# Reading a minibinder interface on ZapA

Target, cell division protein ZapA from Eubacteriales: MSEEETYKATVRIYGEPYTIKGAVPPEHMQAVAALVDERMEQISRKAPHLSISKVAVLASFHLAHDLMKIQEDYDDLIKLLEDSHASKITNP

Starting minibinder, 93 residues: YSKIMLQKIIKTLSRLIKRFEKFFSVALESFEEMIENGEATPEAYKDPLGRFYQFVQGLKYYLKRLTEEKDPDEIDRLADELYDLFIWTRENN

Modelled complex:
């Protein structure tokens, strides 16, 4: 993925515009921004008194937590598949 | 016990698929809305988001096949192909 293309998009997260540059097309940047925005709005609905900074920190924490759970399942599955594969080639 | 290992694989694969879909549901809905509004094209599925979508569909295929298959040799082949899918995806993402 060492592509020469660099994209620029303006996204809105929790009402604020951000200009983001990256190797993905603008429509993917919009989709990523939607993920962050939805999580921040969910937290704000449950805790409307929190500052935007605290809402952003909690959103980051929840997204990181979800990613860690996905990583755990991914790693567990690979381990199970490797054990099955190794058992197939192991001399009994 | 080979049955126990298969059940663990099926459970873990099912859980991973659910977590992927839950995590990306909002992004995929947003992407589909952009296509409907003319802000994006279906060709964007040839990029990272589209490749991820196809990867998840691949996982669903193997979940179905492993759940339905009863021939031990075919189960081993399917598990090896699933392992290869994970290795290929890691190298291409």
């Amino acid at each position: 993925m060492s592509e020469e293309e660099t994209y620029k998009a303006t996204v809105r997260i929790y009402g604020e515009p951000y200009t983001i540059k990256g190797a993905v097309p603008p429509e993917h940047m919009q989709a990523v921004a939607a993920l962050v925005d939805e999580r921040m709005e969910q937290i704000s609905r449950k805790a409307p008194h929190l500052s935007i900074s605290k809402v952003a920190v909690l959103a980051s924490f929840h997204l990181a937590h979800d990613l860690m759970k996905i990583q755990e399942d991914y790693d567990d599955l690979i381990k199970l598949l490797e054990d099955s594969h190794a058992s197939k080639i192991t001399n009994p | 016990y080979s049955k126990i290992m298969l059940q663990k694989i099926i459970k873990t694969l099912s859980r991973l698929i659910k977590r992927f879909e839950k995590f990306f549901s909002v992004a995929l809905e947003s992407f589909e809305e952009m296509i409907e509004n003319g802000e994006a094209t279906p060709e964007a599925y040839k990029d990272p988001l589209g490749r991820f979508y196809q990867f998840v569909q691949g996982l669903k295929y193997y979940l179905k096949r492993l759940t339905e298959e009863k021939d031990p040799d075919e189960i081993d082949r399917l598990a090896d192909e699933l392992y290869d899918l994970f290795i290929w995806t890691r190298e291409n993402n």

The site is mostly helical. One stretch of ZapA presents the greasy side chains of I70, Y74, L77, I78 and L81 beside acidic D73, and another runs from E27 to E38. The binder meets them mainly through helices 1 and 4.

All structures here are computed, so read each effect on binding as a prediction, not a measurement. Every step mutates the best binder so far, called the parent sequence.

## Step 1

What do F20->M and F86->L do together?

Result: Computed binding goes up, and both mutations are kept. Binder M20 retains the contact with target I70. Binder L86 gives up target L81, stays against Y74, L77 and I78, and adds a backbone hydrogen bond to Y74. Slimmer side chains may fit better than rings, though neither mutation is tested alone.

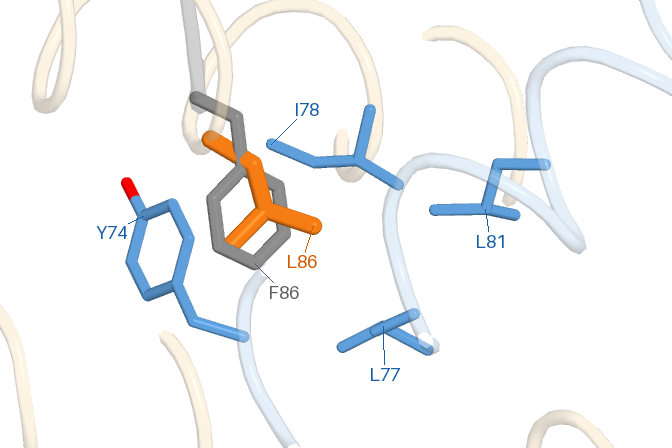
F86->L beside target Y74, L77, I78 and L81, with the old side chain gray, the new one orange and target residues blue. These views use one predicted model apiece and draw its polar contacts as dashes; the text goes by what most predictions agree on, which may be fewer bonds.

## Step 2

How does the binder fare with L16->I, R19->D and L86->W?

Result: Predicted affinity is far lower, and the parent sequence stays. The complex cannot be modeled reliably, so the new contacts are unknown. One plausible cause is that an acid replaces the arginine that formed a salt bridge with target D73.

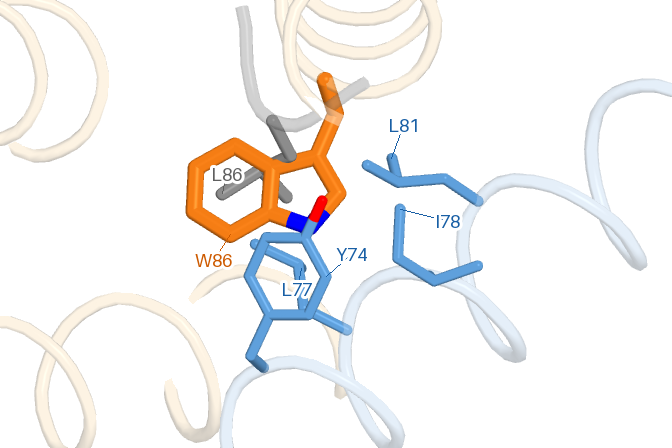
L86->W with target Y74, L77, I78 and L81.

## Step 3

What follows from Y83->I and L85->F in helix 4?

Result: The pair is expected to hurt and is dropped. Binder I83 keeps target L81 but loses E82, F85 finds no lasting partner, and binder I87 leaves target I78. Thinner packing may explain the decline.

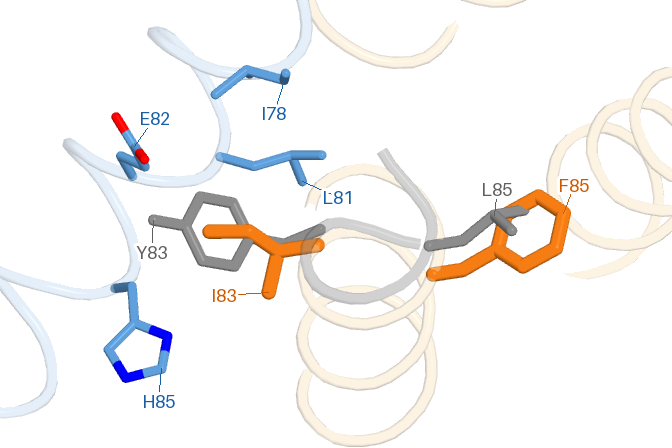
Y83->I and L85->F near target I78, L81, E82 and H85.

## Step 4

What is the effect of R15->K, F23->T and E36->K?

Result: Computed binding is about level, so none is adopted. Binder K15 preserves the salt bridge to target D73. The smaller T23 loses target L35 and L63 but holds D66 and I70, while binder K36 makes no stable contact.

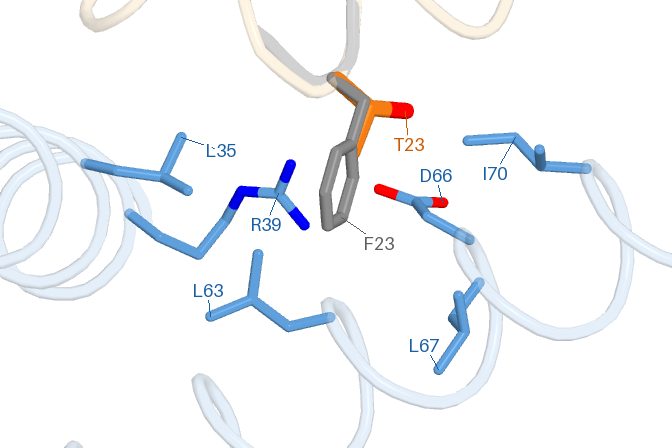
F23->T among target L35, R39, L63, D66, L67 and I70.

## Step 5

How do Y1->M and V26->Q compare with the parent sequence?

Result: They are predicted to be advantageous and carry forward. At the binder's tip, M1 touches target S84 as tyrosine did. In helix 1, Q26 keeps target A34 and loses E38. These contacts do not explain the gain.

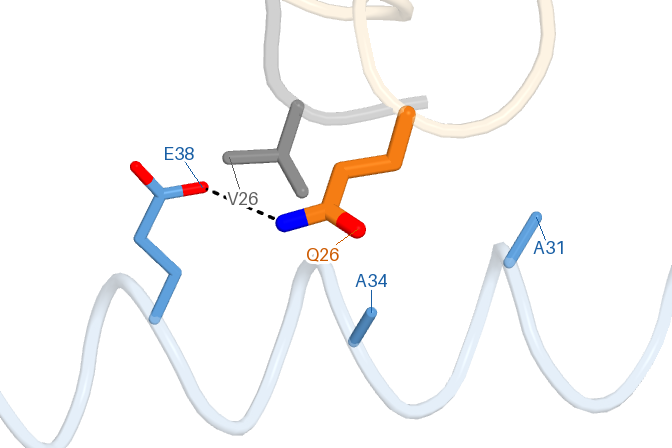
V26->Q opposite target A31, A34 and E38.

## Step 6

What happens with F23->T, A27->Y and T89->N?

Result: Predicted affinity is higher, and all three join the parent sequence. Where alanine only grazed target A31, binder Y27 lies against H28, A31 and V32 and hydrogen-bonds to H28. Binder N89 adds a hydrogen bond to target Y74, while T23 again sheds target L35 and L63. The added contacts probably contribute, but the credit cannot be divided.

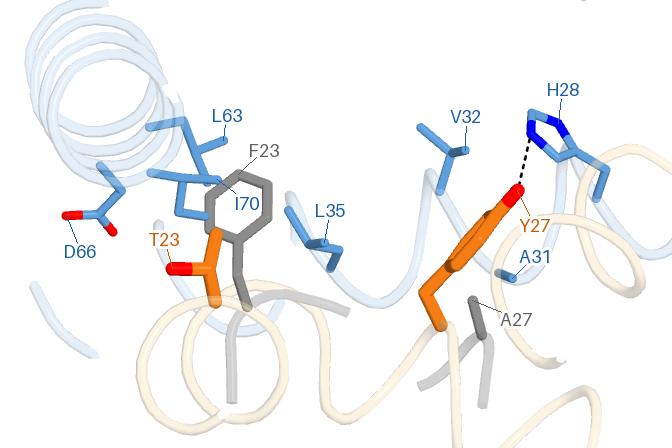
F23->T and A27->Y with target H28, A31, V32, L35, L63, D66 and I70.

## Step 7

What does P48->V do in helix 3?

Result: It is predicted to be tolerated, without gain, and proline stays. Valine rests on target H28, whereas proline only brushed V24, P25 and H28. Meanwhile binder M34 loses target E27.

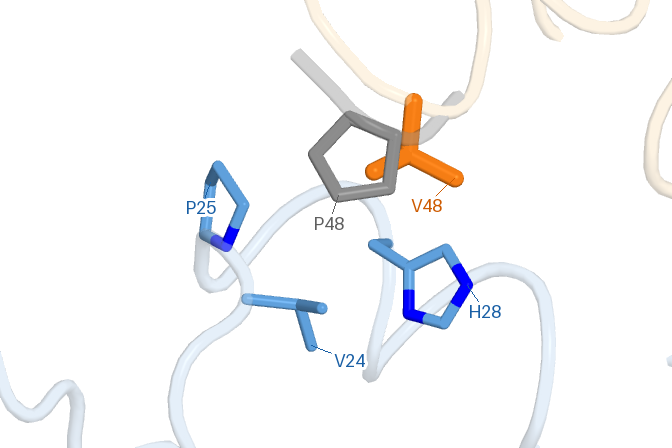
P48->V near target V24, P25 and H28.

## Step 8

How does T12->I in helix 1 fare?

Result: Computed binding hardly moves, so threonine remains. Isoleucine keeps target L77 and L80 and trades D76 for D73. This spot borders both leucines and acids, which may be why a greasier side chain brings no advantage.

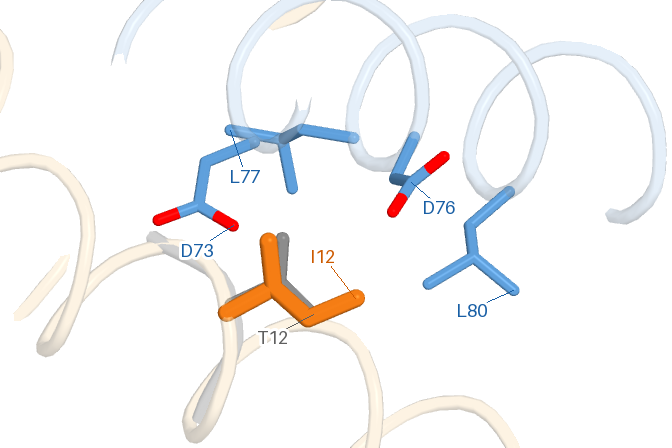
T12->I beside target D73, D76, L77 and L80.

## Step 9

What comes of G58->S in helix 3?

Result: Predicted affinity is essentially unchanged, and glycine is retained. Neither residue makes a persistent contact with ZapA.

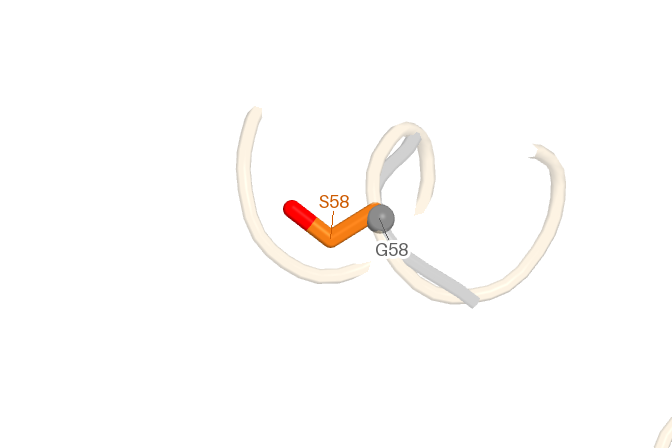
G58->S, with no target residue close enough to draw.

## Step 10

What is the effect of M20->W?

Result: This mutation is predicted to be damaging and is discarded. Tryptophan reaches target Y74 as well as I70, while binder R19 shifts its packing from target D73 to I70. In line with step 1, a flexible chain may suit this spot better than a bulky ring.

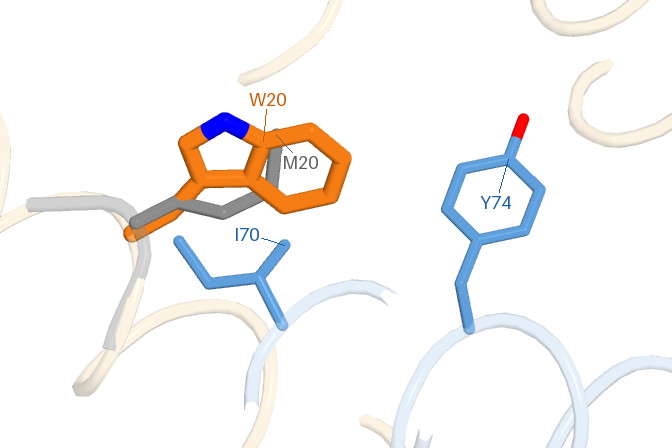
M20->W against target I70 and Y74.

## Step 11

What do R15->K and Y27->L do together?

Result: They are expected neither to help nor to hurt, and the parent sequence stands. Lysine again pairs with target D73. Binder L27 loses the hydrogen bond to target H28 but covers A31, V32 and L35, suggesting that nonpolar packing can substitute for it.

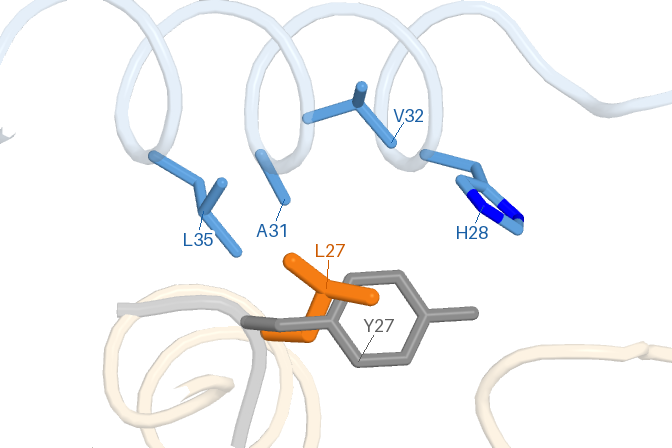
Y27->L with target H28, A31, V32 and L35.

## Step 12

How does the binder respond to L49->H and D80->T?

Result: Computed binding stays about the same, and neither is kept. Binder H49 only skims target H28 and A31. T80 forfeits the salt bridge to target K88, so that ion pair appears dispensable.

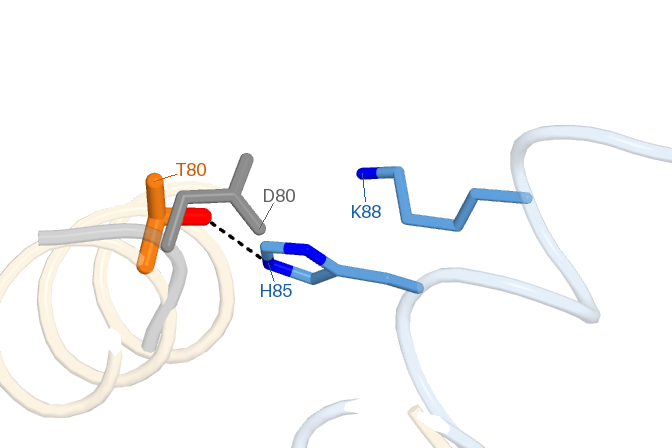
D80->T near target H85 and K88.

## Step 13

What follows from S30->W and D47->M?

Result: The pair is predicted to be tolerated but no better, and is set aside. Glancing contacts become fuller ones: binder W30 lies on target Q30, A31 and A34, and loop residue M47 on target P25. Extra contact need not raise predicted affinity.

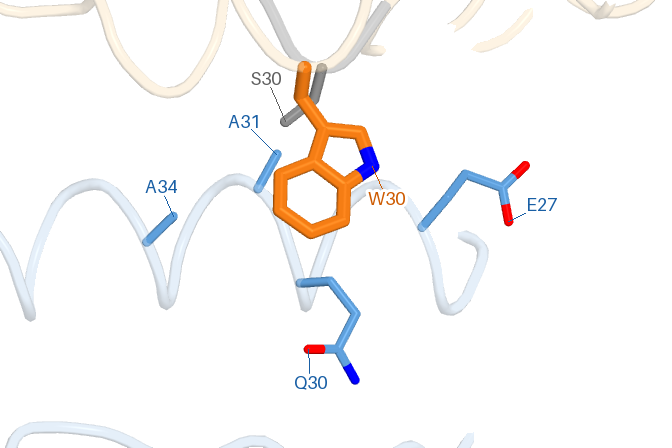
S30->W beside target E27, Q30, A31 and A34.

## Step 14

What happens with K8->R and L82->P?

Result: Computed binding goes down, so both are dropped. Binder R8 touches target L80 as lysine did, but P82 loses target L81, and binder L86 no longer packs against target Y74. Proline lacks the backbone NH that a helix needs and may distort helix 4.

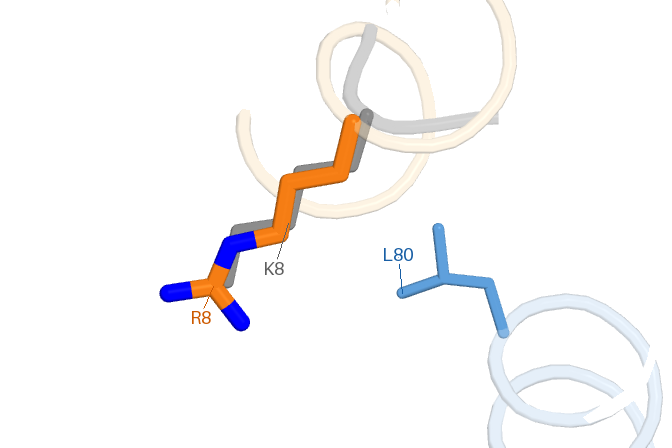
K8->R next to target L80.

## Step 15

What does S25->R do in helix 1?

Result: It is expected to help and enters the parent sequence. Neither serine nor arginine holds a contact with ZapA, so the effect may be indirect. Binder R19, M20 and Q26 gain contacts with target I70, Y74 and L35, respectively, while binder M34 loses target E27.

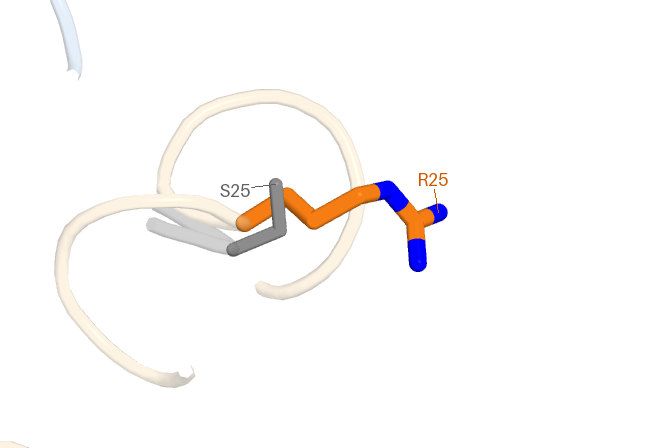
S25->R, with no target residue near enough to show.

## Step 16

How do L49->F and L86->D fare?

Result: Predicted affinity is lower, and the parent sequence stays. Binder F49 settles onto target E27, H28 and A31. D86 hydrogen-bonds to target Y74 but loses L77. The cost of placing a charge on a greasy patch probably outweighs the added packing.

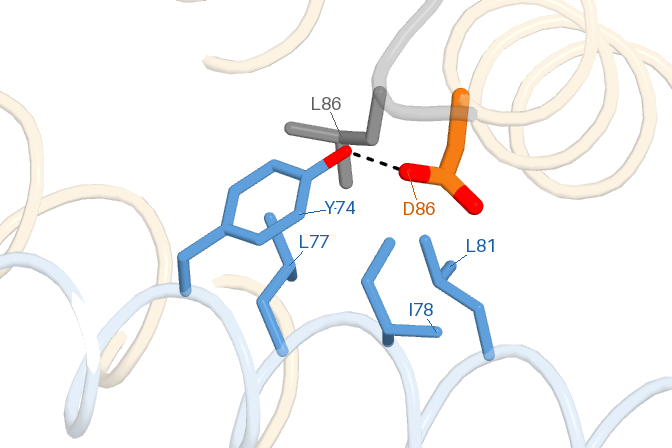
L86->D with target Y74, L77, I78 and L81.

## Step 17

What comes of I87->N in helix 4?

Result: Computed binding is much the same, and isoleucine remains. Asparagine only grazes target I78, so the closer contact made by isoleucine seems to matter little.

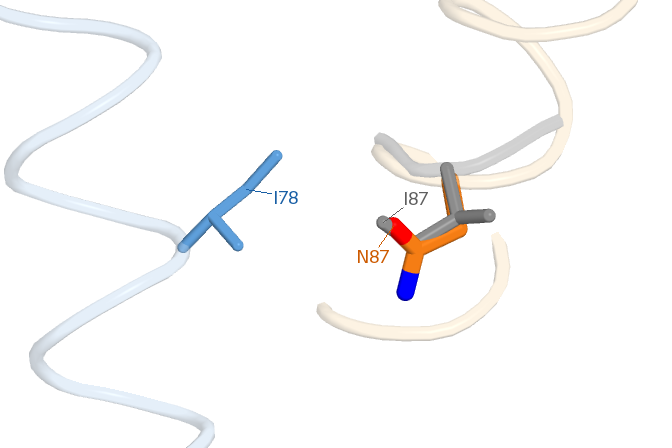
I87->N beside target I78.

## The final design

The best design is the one from step 15, with far higher predicted affinity than the start. It carries Y1->M, F20->M, F23->T, S25->R, V26->Q, A27->Y, F86->L and T89->N.

Final sequence: MSKIMLQKIIKTLSRLIKRMEKTFRQYLESFEEMIENGEATPEAYKDPLGRFYQFVQGLKYYLKRLTEEKDPDEIDRLADELYDLLIWNRENN

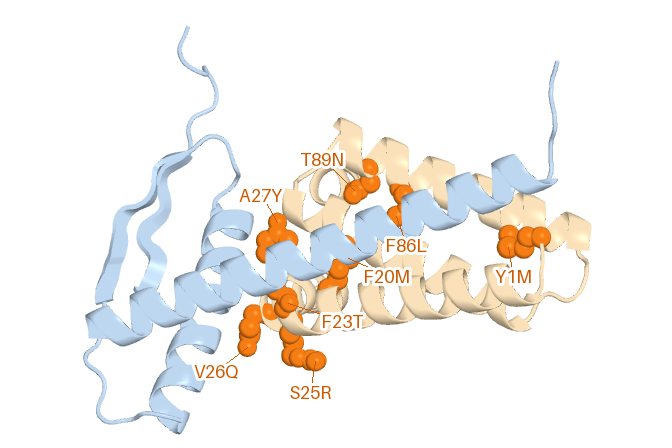
The whole final complex, with ZapA pale blue, the binder pale orange and side chains that differ from the start as orange spheres.

## What ZapA wants from a binder

The predictions favor a largely nonpolar face against target I70, Y74, L77, I78 and L81, supplied by binder I9, L13, L16, M20, L82, Y83 and L86. Medium-sized, non-aromatic side chains appear to suit positions 20 and 86.

Around that core, the favored designs offer positive charges at 15 and 19 to target D73, with lysine or arginine serving at 15, and a hydrogen bond from binder N89 to target Y74. Tyrosine or leucine at 27 covers target A31 and V32. Arginine is favored at 25, although it makes no steady contact itself.

The predictions argue against tryptophan at 20. They also caution against tryptophan or aspartate at 86, aspartate at 19, proline at 82 and isoleucine at 83, though each of these is tested only alongside other mutations. Added packing from binder positions 30, 47 and 48 brings no computed benefit.